# Mutating a nanobody against an archaeal HEPN domain-containing protein

The target is a HEPN domain-containing protein from Archaea.

Target sequence: MDRVDYHLAEADERLETARILLDHKRPKDAIGRAYYAMYHAARAILLTRDISPRTHKGLIQKFGEVFVKTELVSKKYSVLLSKAESLREMADYDVIHKFTMEEAEVIVSDADKFIEKIEKILEKEG

Starting nanobody, numbered sequentially along the chain: QVQLVESGGGLVQAGGSLRLSCAVSGRILSNYAIGWFRQAPGKEREFVATIIWRDGRTLYADSVKGRFTISRDTAKNMVFLQMNSLKIEDTALYYCAVGRARYYPLLTLAEKYLYWGQGTQVTVSS

Modelled complex:
């Protein structure tokens, strides 16, 4: 399995896990998994440009530069990725904040849309 | 663009065997699920079997378990449906379709599939 395929498989697996966590009423954990699904999808598409960011912030920045500024994807997808990363960081470090099921469902839906967009780009480019 | 071409349909006597093939062109993503549906005249499209491209996990309709086997050839970009012990009620137009692994086990639902072939006719005679 090449590196692009590896990351696509990881993206799917993380999203499957996120949906299970929603079914068990665990929104905080589901948000984290949904972000990592998007993270792996973003890594997959960046690898097709021979780009491998070392940090979450670097990944989001490079995604914007390579795909949003070039209009390969709309700015919406960079916003989805950045929003999900911010919520994942809050989930990791803000032990008092309570996440709702509604918030988690939105992020899981966003992750699905993000992955679908990446898949369509990969399908077009061969 | 992903395209699917089914072949191997035909006329066969009850109790006989037939092997359907689905040739997939374009890029096959590791998170694809590639499966078979069938539709008899006047009936709704019915799930038959699906296989996950990256890991070979399978899902079968109860009506075909033990008689049908789905398999894949990753080198040739082919999916096969081996149909044994055919019954008159297996008569249908058989479609190959692409969905995504992340919807397992909901891959019995036709609405989870994005790309469809034209179909190949299987007719089982007494």
């Amino acid at each position: 399995m090449d590196r692009v395929d590896y990351h696509l498989a990881e993206a799917d697996e993380r999203l499957e896990t996120a949906r299970i966590l929603l079914d068990h009423k665990r929104p905080k954990d589901a948000i984290g998994r949904a972000y990592y699904a998007m993270y792996h999808a973003a890594r997959a598409i960046l690898l097709t440009r021979d780009i491998s960011p070392r940090t979450h912030k670097g990944l989001i920045q490079k995604f914007g530069e390579v795909f949003v500024k070039t209009e390969l994807v709309s700015k919406k997808y960079s916003v989805l990725l950045s929003k999900a990363e911010s919520l994942r960081e809050m989930a990791d470090y803000d032990v008092i904040h309570k996440f709702t099921m509604e918030e988690a469902e939105v992020i899981v839906s966003d992750a699905d849309k993000f992955i679908e967009k990446i898949e369509k780009i990969l399908e077009k480019e061969g | 663009q992903v395209q699917l071409v089914e072949s191997g349909g035909g006329l066969v006597q009850a109790g006989g065997s037939l092997r359907l093939s689905c040739a997939v062109s374009g890029r096959i993503l590791s998170n694809y699920a590639i499966g078979w549906f069938r539709q008899a005249p006047g009936k709704e499209r019915e799930f038959v079997a699906t296989i996950i491209w990256r890991d070979g996990r399978t899902l079968y309709a109860d009506s075909v378990k033990g008689r049908f086997t789905i398999s894949r050839d990753t080198a040739k970009n082919m999916v096969f449906l081996q149909m044994n012990s055919l019954k008159i009620e297996d008569t249908a137009l058989y479609y190959c379709a692409v969905g995504r692994a992340r919807y397992y086990p909901l891959l019995t639902l036709a609405e989870k599939y994005l790309y469809w072939g034209q179909g190949t006719q299987v007719t089982v005679s007494s």

All structures and binding outcomes here are computational predictions, and none has been measured.

1. Can R102->D, in the binder's CDR3, be regarded as beneficial for engaging the target? Prediction: No, it is expected to be highly detrimental. In the starting design, our first baseline, R102 forms salt bridges with target D12, D112 and E119 and rests against I115. With aspartate, the binder cannot be placed reliably. The likely cause is that a negative charge now faces the acidic cluster that arginine complements.

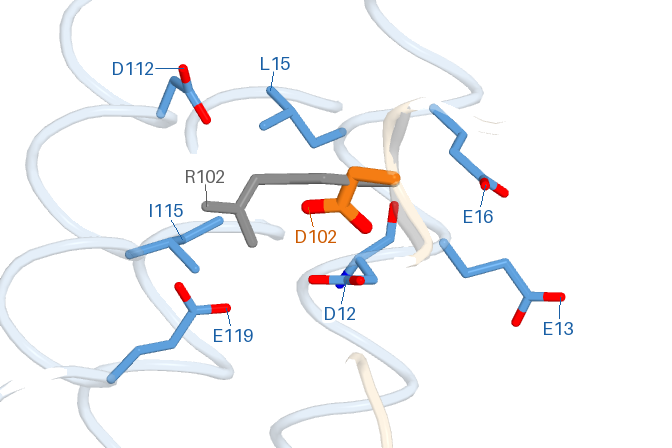
R102->D laid onto the baseline pose, with the old side chain gray, the new one orange, and target residues including D12, D112, I115 and E119 blue. Here and below, any dashes link polar atoms that lie close in one sampled model; the text follows the consensus of the predictions, so the two can differ.

2. Does the CDR3 variant Y104->R gain or lose affinity compared with the baseline? Prediction: Neither; modelled affinity is conserved. The tyrosine only grazes target E16, whereas arginine forms a salt bridge with it. A charge pair at the rim may earn little because water competes for both partners. The baseline keeps Y104.

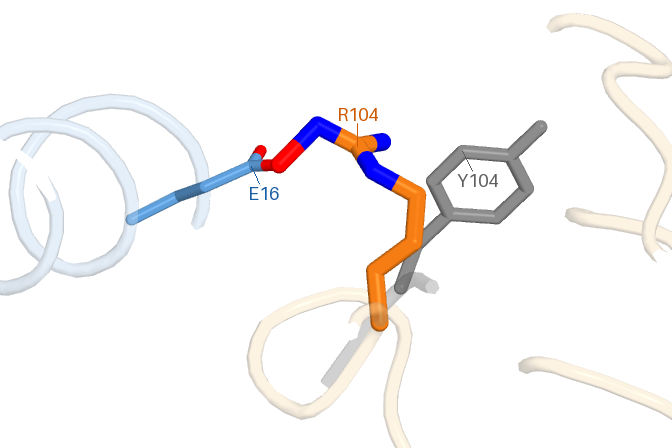
Y104->R beside target E16.

3. Is the CDR3 variant Y115->F a stronger or weaker binder than the baseline? Prediction: Weaker. Phenylalanine still lies against target E123 but lacks the hydroxyl that hydrogen-bonds to it. CDR1 contacts also shift, with binder L29 leaving target E119 and E123. The hydroxyl probably helps hold the binder in position, and Y115 stays.

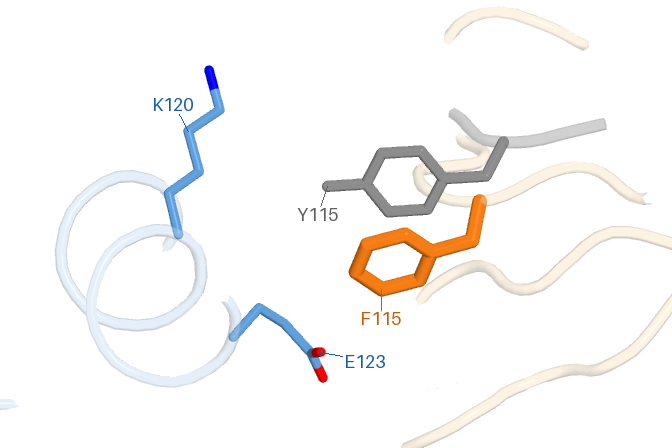
Y115->F with target K120 and E123.

4. Does R100->S in CDR3 make the nanobody bind better? Prediction: No, it is computed to bind worse. Serine offers a hydrogen bond to target E119 in place of arginine's salt bridge and packing, and binder R102 loses its salt bridge to target D12. This acidic surface seems to suit a long, positive side chain better than a short, neutral one.

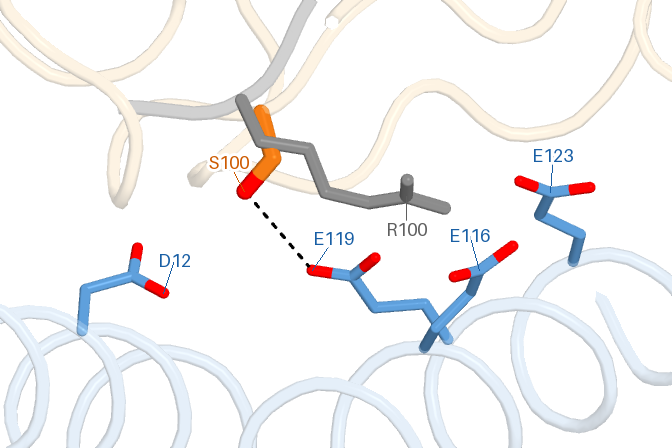
R100->S with target D12, E116, E119 and E123.

5. Is Y32->W in CDR1 a mutation you would regret ordering? Prediction: Probably; modelled binding gets worse. Tyrosine hydrogen-bonds to target E123, while tryptophan finds no lasting partner here. Binder L29 also loses contact with target L8 and E119, suggesting that the bulkier ring disturbs the surrounding fit.

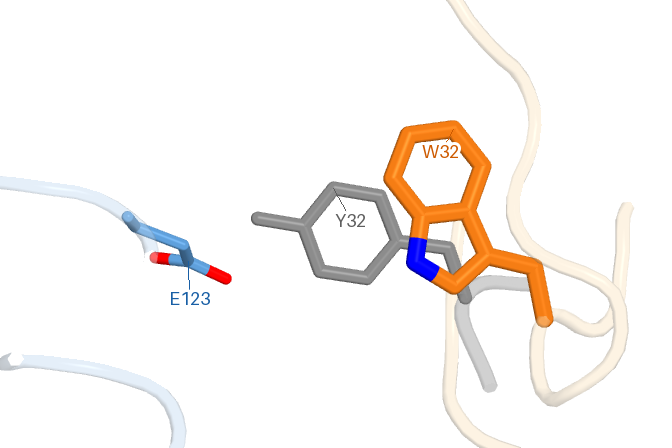
Y32->W beside target E123.

6. Can S30->I in CDR1 be considered helpful for engaging the target? Prediction: Yes, it is expected to be beneficial. Serine touches target D5 and hydrogen-bonds to its backbone. Isoleucine gives up that bond but lies against both D5 and L8. The added nonpolar surface plausibly outweighs the losses, which include binder R54's contact with target A9. This variant becomes the baseline.

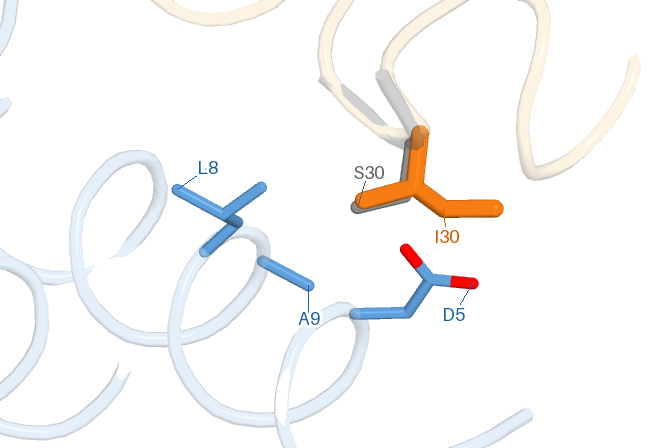
S30->I with target D5, L8 and A9.

7. Does the CDR1 variant N31->E gain or lose affinity relative to the new baseline? Prediction: It loses a great deal of computed affinity. Asparagine hydrogen-bonds to target D12 and E119, and the glutamate variant has no dependable binding pose. A charged glutamate side chain cannot donate those bonds and would probably be repelled by both acids.

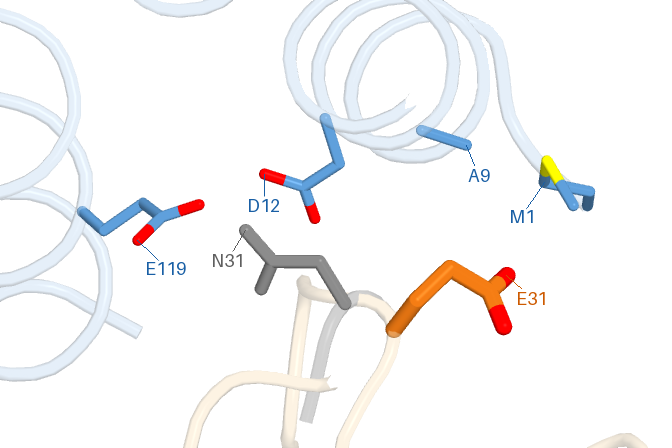
N31->E with target M1, A9, D12 and E119.

8. Is the CDR3 variant R102->I stronger or weaker than the baseline? Prediction: A weaker binder. Isoleucine touches target D12, L15 and E16, but arginine's salt bridges to D12, D112 and E119 are gone. New salt bridges from binder R27 and R100 do not make up the difference. Together with the aspartate variant, this suggests that position 102 needs positive charge as well as packing.

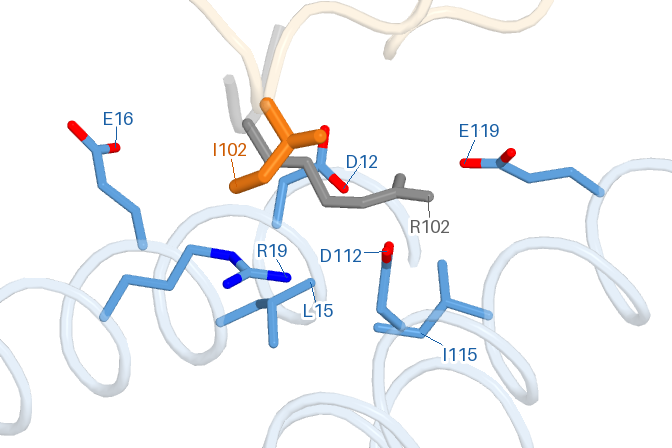
R102->I among target residues including D12, L15, E16, D112 and E119.

9. Does L29->P in CDR1 improve binding? Prediction: No, the variant is expected to bind far worse. Leucine nestles against target L8, E119 and E123, while proline yields no trustworthy placement of the binder. Proline has less reach and restricts the backbone, so it may spoil both the packing and the shape of the loop.

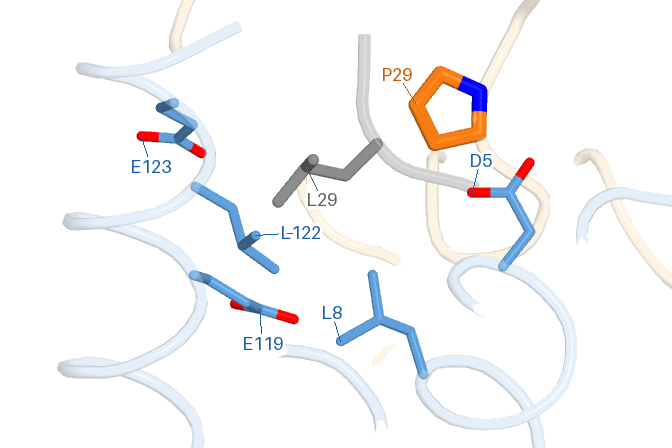
L29->P with target D5, L8, E119, L122 and E123.

10. Would you regret ordering I30->T in CDR1? Prediction: Probably; computed binding declines. Threonine keeps the contact with target D5 but loses L8, while binder R54 returns to target A9. Threonine branches like isoleucine but is smaller and more polar, which supports the idea that this position rewards hydrophobic bulk. I30 stays.

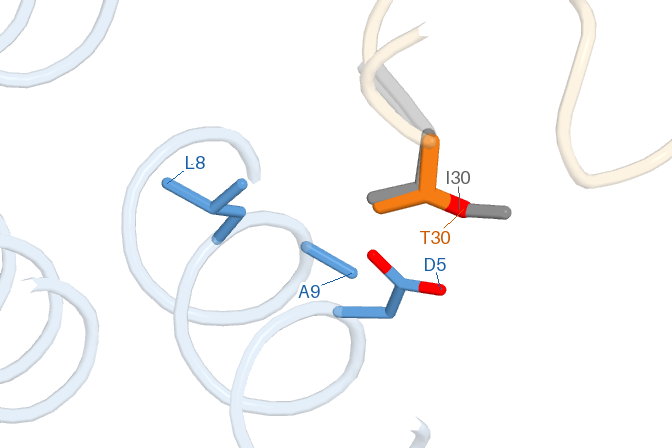
I30->T with target D5, L8 and A9.

11. Can Y32->W be regarded as beneficial now that CDR1 carries I30? Prediction: No, it is detrimental to modelled binding. This time tryptophan preserves tyrosine's hydrogen bond and packing with target E123, so its own contacts do not explain the result. Other contacts shift, and binder R102 loses its backbone hydrogen bond to target D12. In both backgrounds, the larger ring may unsettle the rest of the interface.

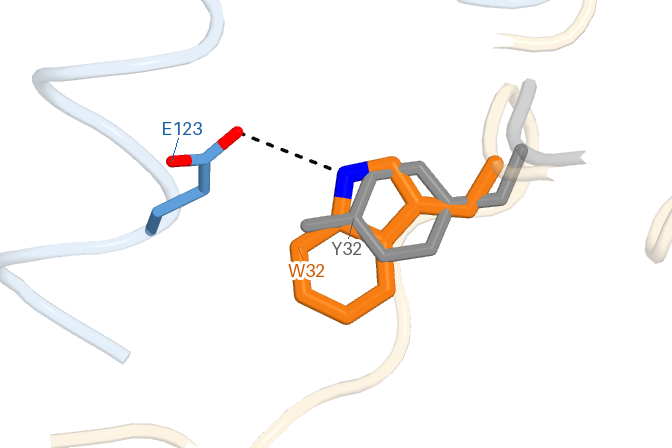
Y32->W in the I30 background, beside target E123.

12. Does the CDR3 variant Y103->W gain or lose affinity against the baseline? Prediction: Neither; expected affinity holds. Tryptophan leans on target R19 as tyrosine does, but drops the hydrogen bond to target D112. That bond appears to contribute little, and the larger ring brings no clear advantage, so Y103 is retained.

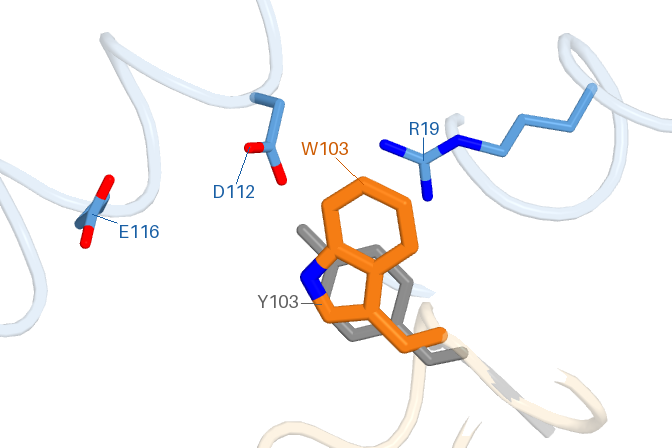
Y103->W with target R19, D112 and E116.

13. Is the CDR3 variant Y104->E a stronger or weaker binder? Prediction: Neither, about on par with the baseline. Tyrosine's glancing contact with target E16 disappears, and glutamate gains no stable partner. Position 104 accepts either charge, probably because it is peripheral. Binder I30 also loses target L8 here, so that contact alone may not explain isoleucine's advantage. The mutation is not kept.

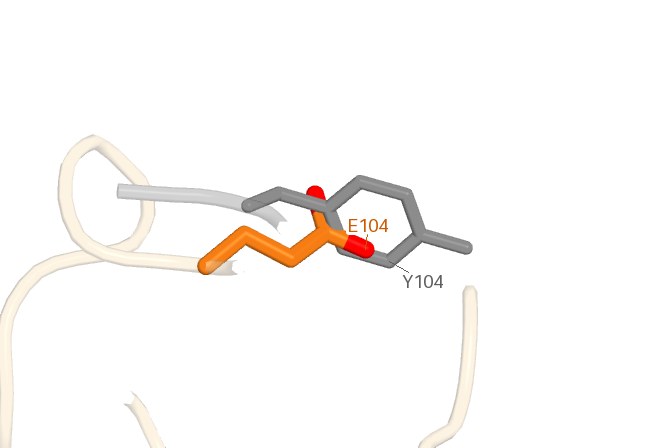
Y104->E, with no target residue near enough to be drawn.

14. Does R27->L in CDR1 make the nanobody bind better? Prediction: No, computed binding is much worse. Arginine lies against target L122 and G126, and with leucine no convincing complex emerges. Those contacts hardly explain so large a drop. Positive charge may matter, since R27 pairs with target D2 or D5 in several other variants.

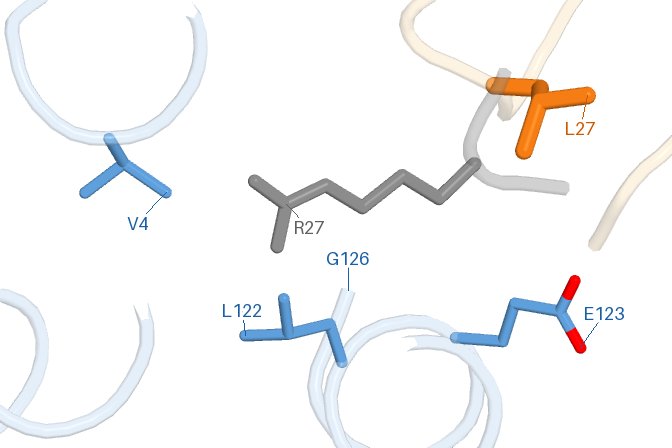
R27->L with target V4, L122, E123 and G126.

15. Is L29->F in CDR1 an order you would regret? Prediction: Not really; modelled binding is about unchanged. Phenylalanine keeps target L8 and E123 and trades E119 for L122. Meanwhile, binder R27 leaves target L122 and G126 for salt bridges with D2 and D5. A larger hydrophobic side chain seems to fit after some rearrangement, but the baseline keeps L29.

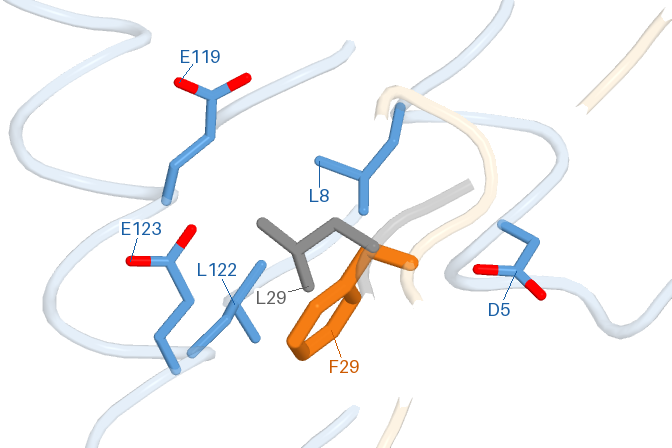
L29->F with target D5, L8, E119, L122 and E123.

16. Can Y103->F in CDR3 be counted as beneficial for target engagement? Prediction: No, it is expected to be inconsequential. Phenylalanine sits against target R19 and D112 without tyrosine's hydrogen bond to D112. Compare binder position 115, where the same substitution hurts: the value of a hydroxyl evidently depends on its setting.

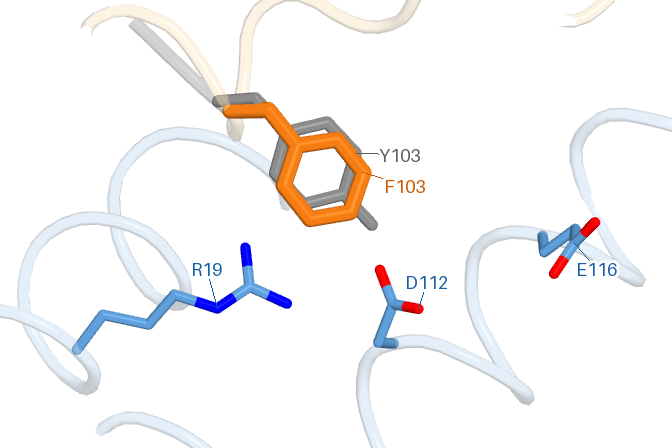
Y103->F with target R19, D112 and E116.

17. Does the CDR3 variant Y103->G gain or lose affinity? Prediction: Neither; computed affinity is conserved. Glycine gives up tyrosine's contacts with target R19 and D112 and makes no persistent ones of its own. Since tryptophan, phenylalanine and glycine all fare alike, this side chain probably adds little despite touching the target. The baseline is unchanged.

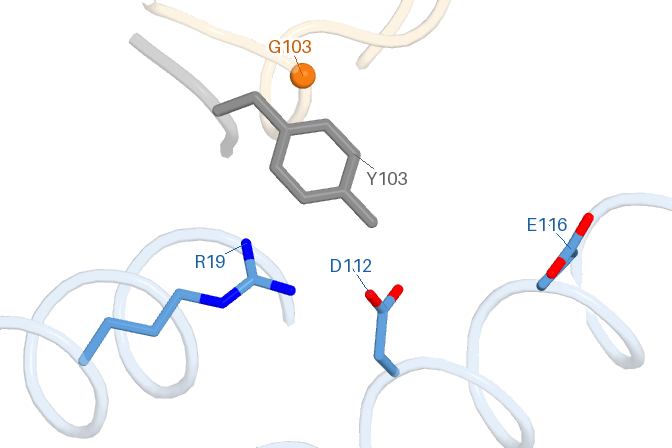
Y103->G with target R19, D112 and E116.

18. Is the CDR3 variant L114->D a stronger or weaker binder than the baseline? Prediction: Stronger. Leucine has no sustained contact with the target, and aspartate sits near target E116, a like-charge pairing that would normally be unfavorable. Binder Y103 gains packing against target D112, but the contacts do not really explain the improvement. An indirect effect on the shape of CDR3 is possible. This variant becomes the baseline.

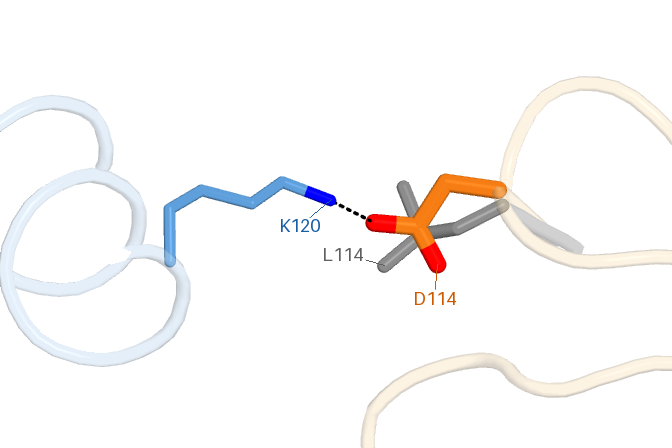
L114->D beside target K120.

The best design overall carries S30->I and L114->D. It is predicted to bind far better than the starting nanobody, with moderate confidence in the modelled interface.

Final sequence: QVQLVESGGGLVQAGGSLRLSCAVSGRILINYAIGWFRQAPGKEREFVATIIWRDGRTLYADSVKGRFTISRDTAKNMVFLQMNSLKIEDTALYYCAVGRARYYPLLTLAEKYDYWGQGTQVTVSS

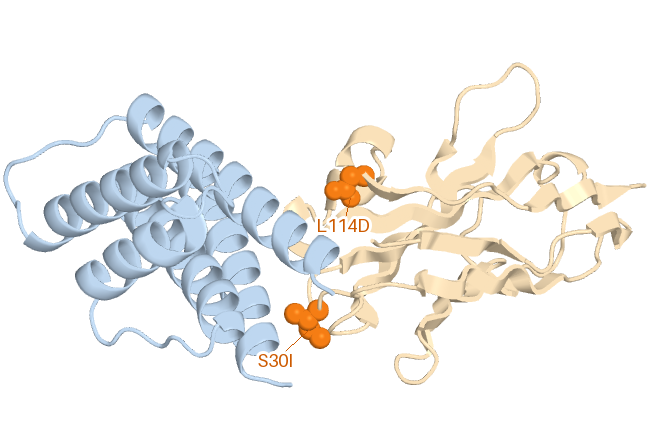
The whole final complex, with the target pale blue, the binder pale orange, and the side chains from S30->I and L114->D as orange spheres.

The predictions favor a binder that meets this target's acidic helices with positive charges and hydrogen-bond donors. In CDR3, that means arginine at 102, facing target D12, D112 and E119, and arginine at 100, facing target E119 and E123. Binder N31 supplies hydrogen bonds to target D12 and E119, while binder Y32 and Y115 supply them to target E123.

In CDR1, they also favor arginine at 27, leucine or phenylalanine at 29 against target L8, and isoleucine over serine or threonine at 30, beside target D5. Binder positions 103 and 104 tolerate every replacement tried, and aspartate is preferred to leucine at 114 for reasons that remain unclear.

The changes to avoid most, by these predictions, are acidic side chains at binder positions 31 and 102, proline at 29 and leucine at 27. Tryptophan at 32, serine at 100, isoleucine at 102 and phenylalanine at 115 carry smaller but clear predicted costs.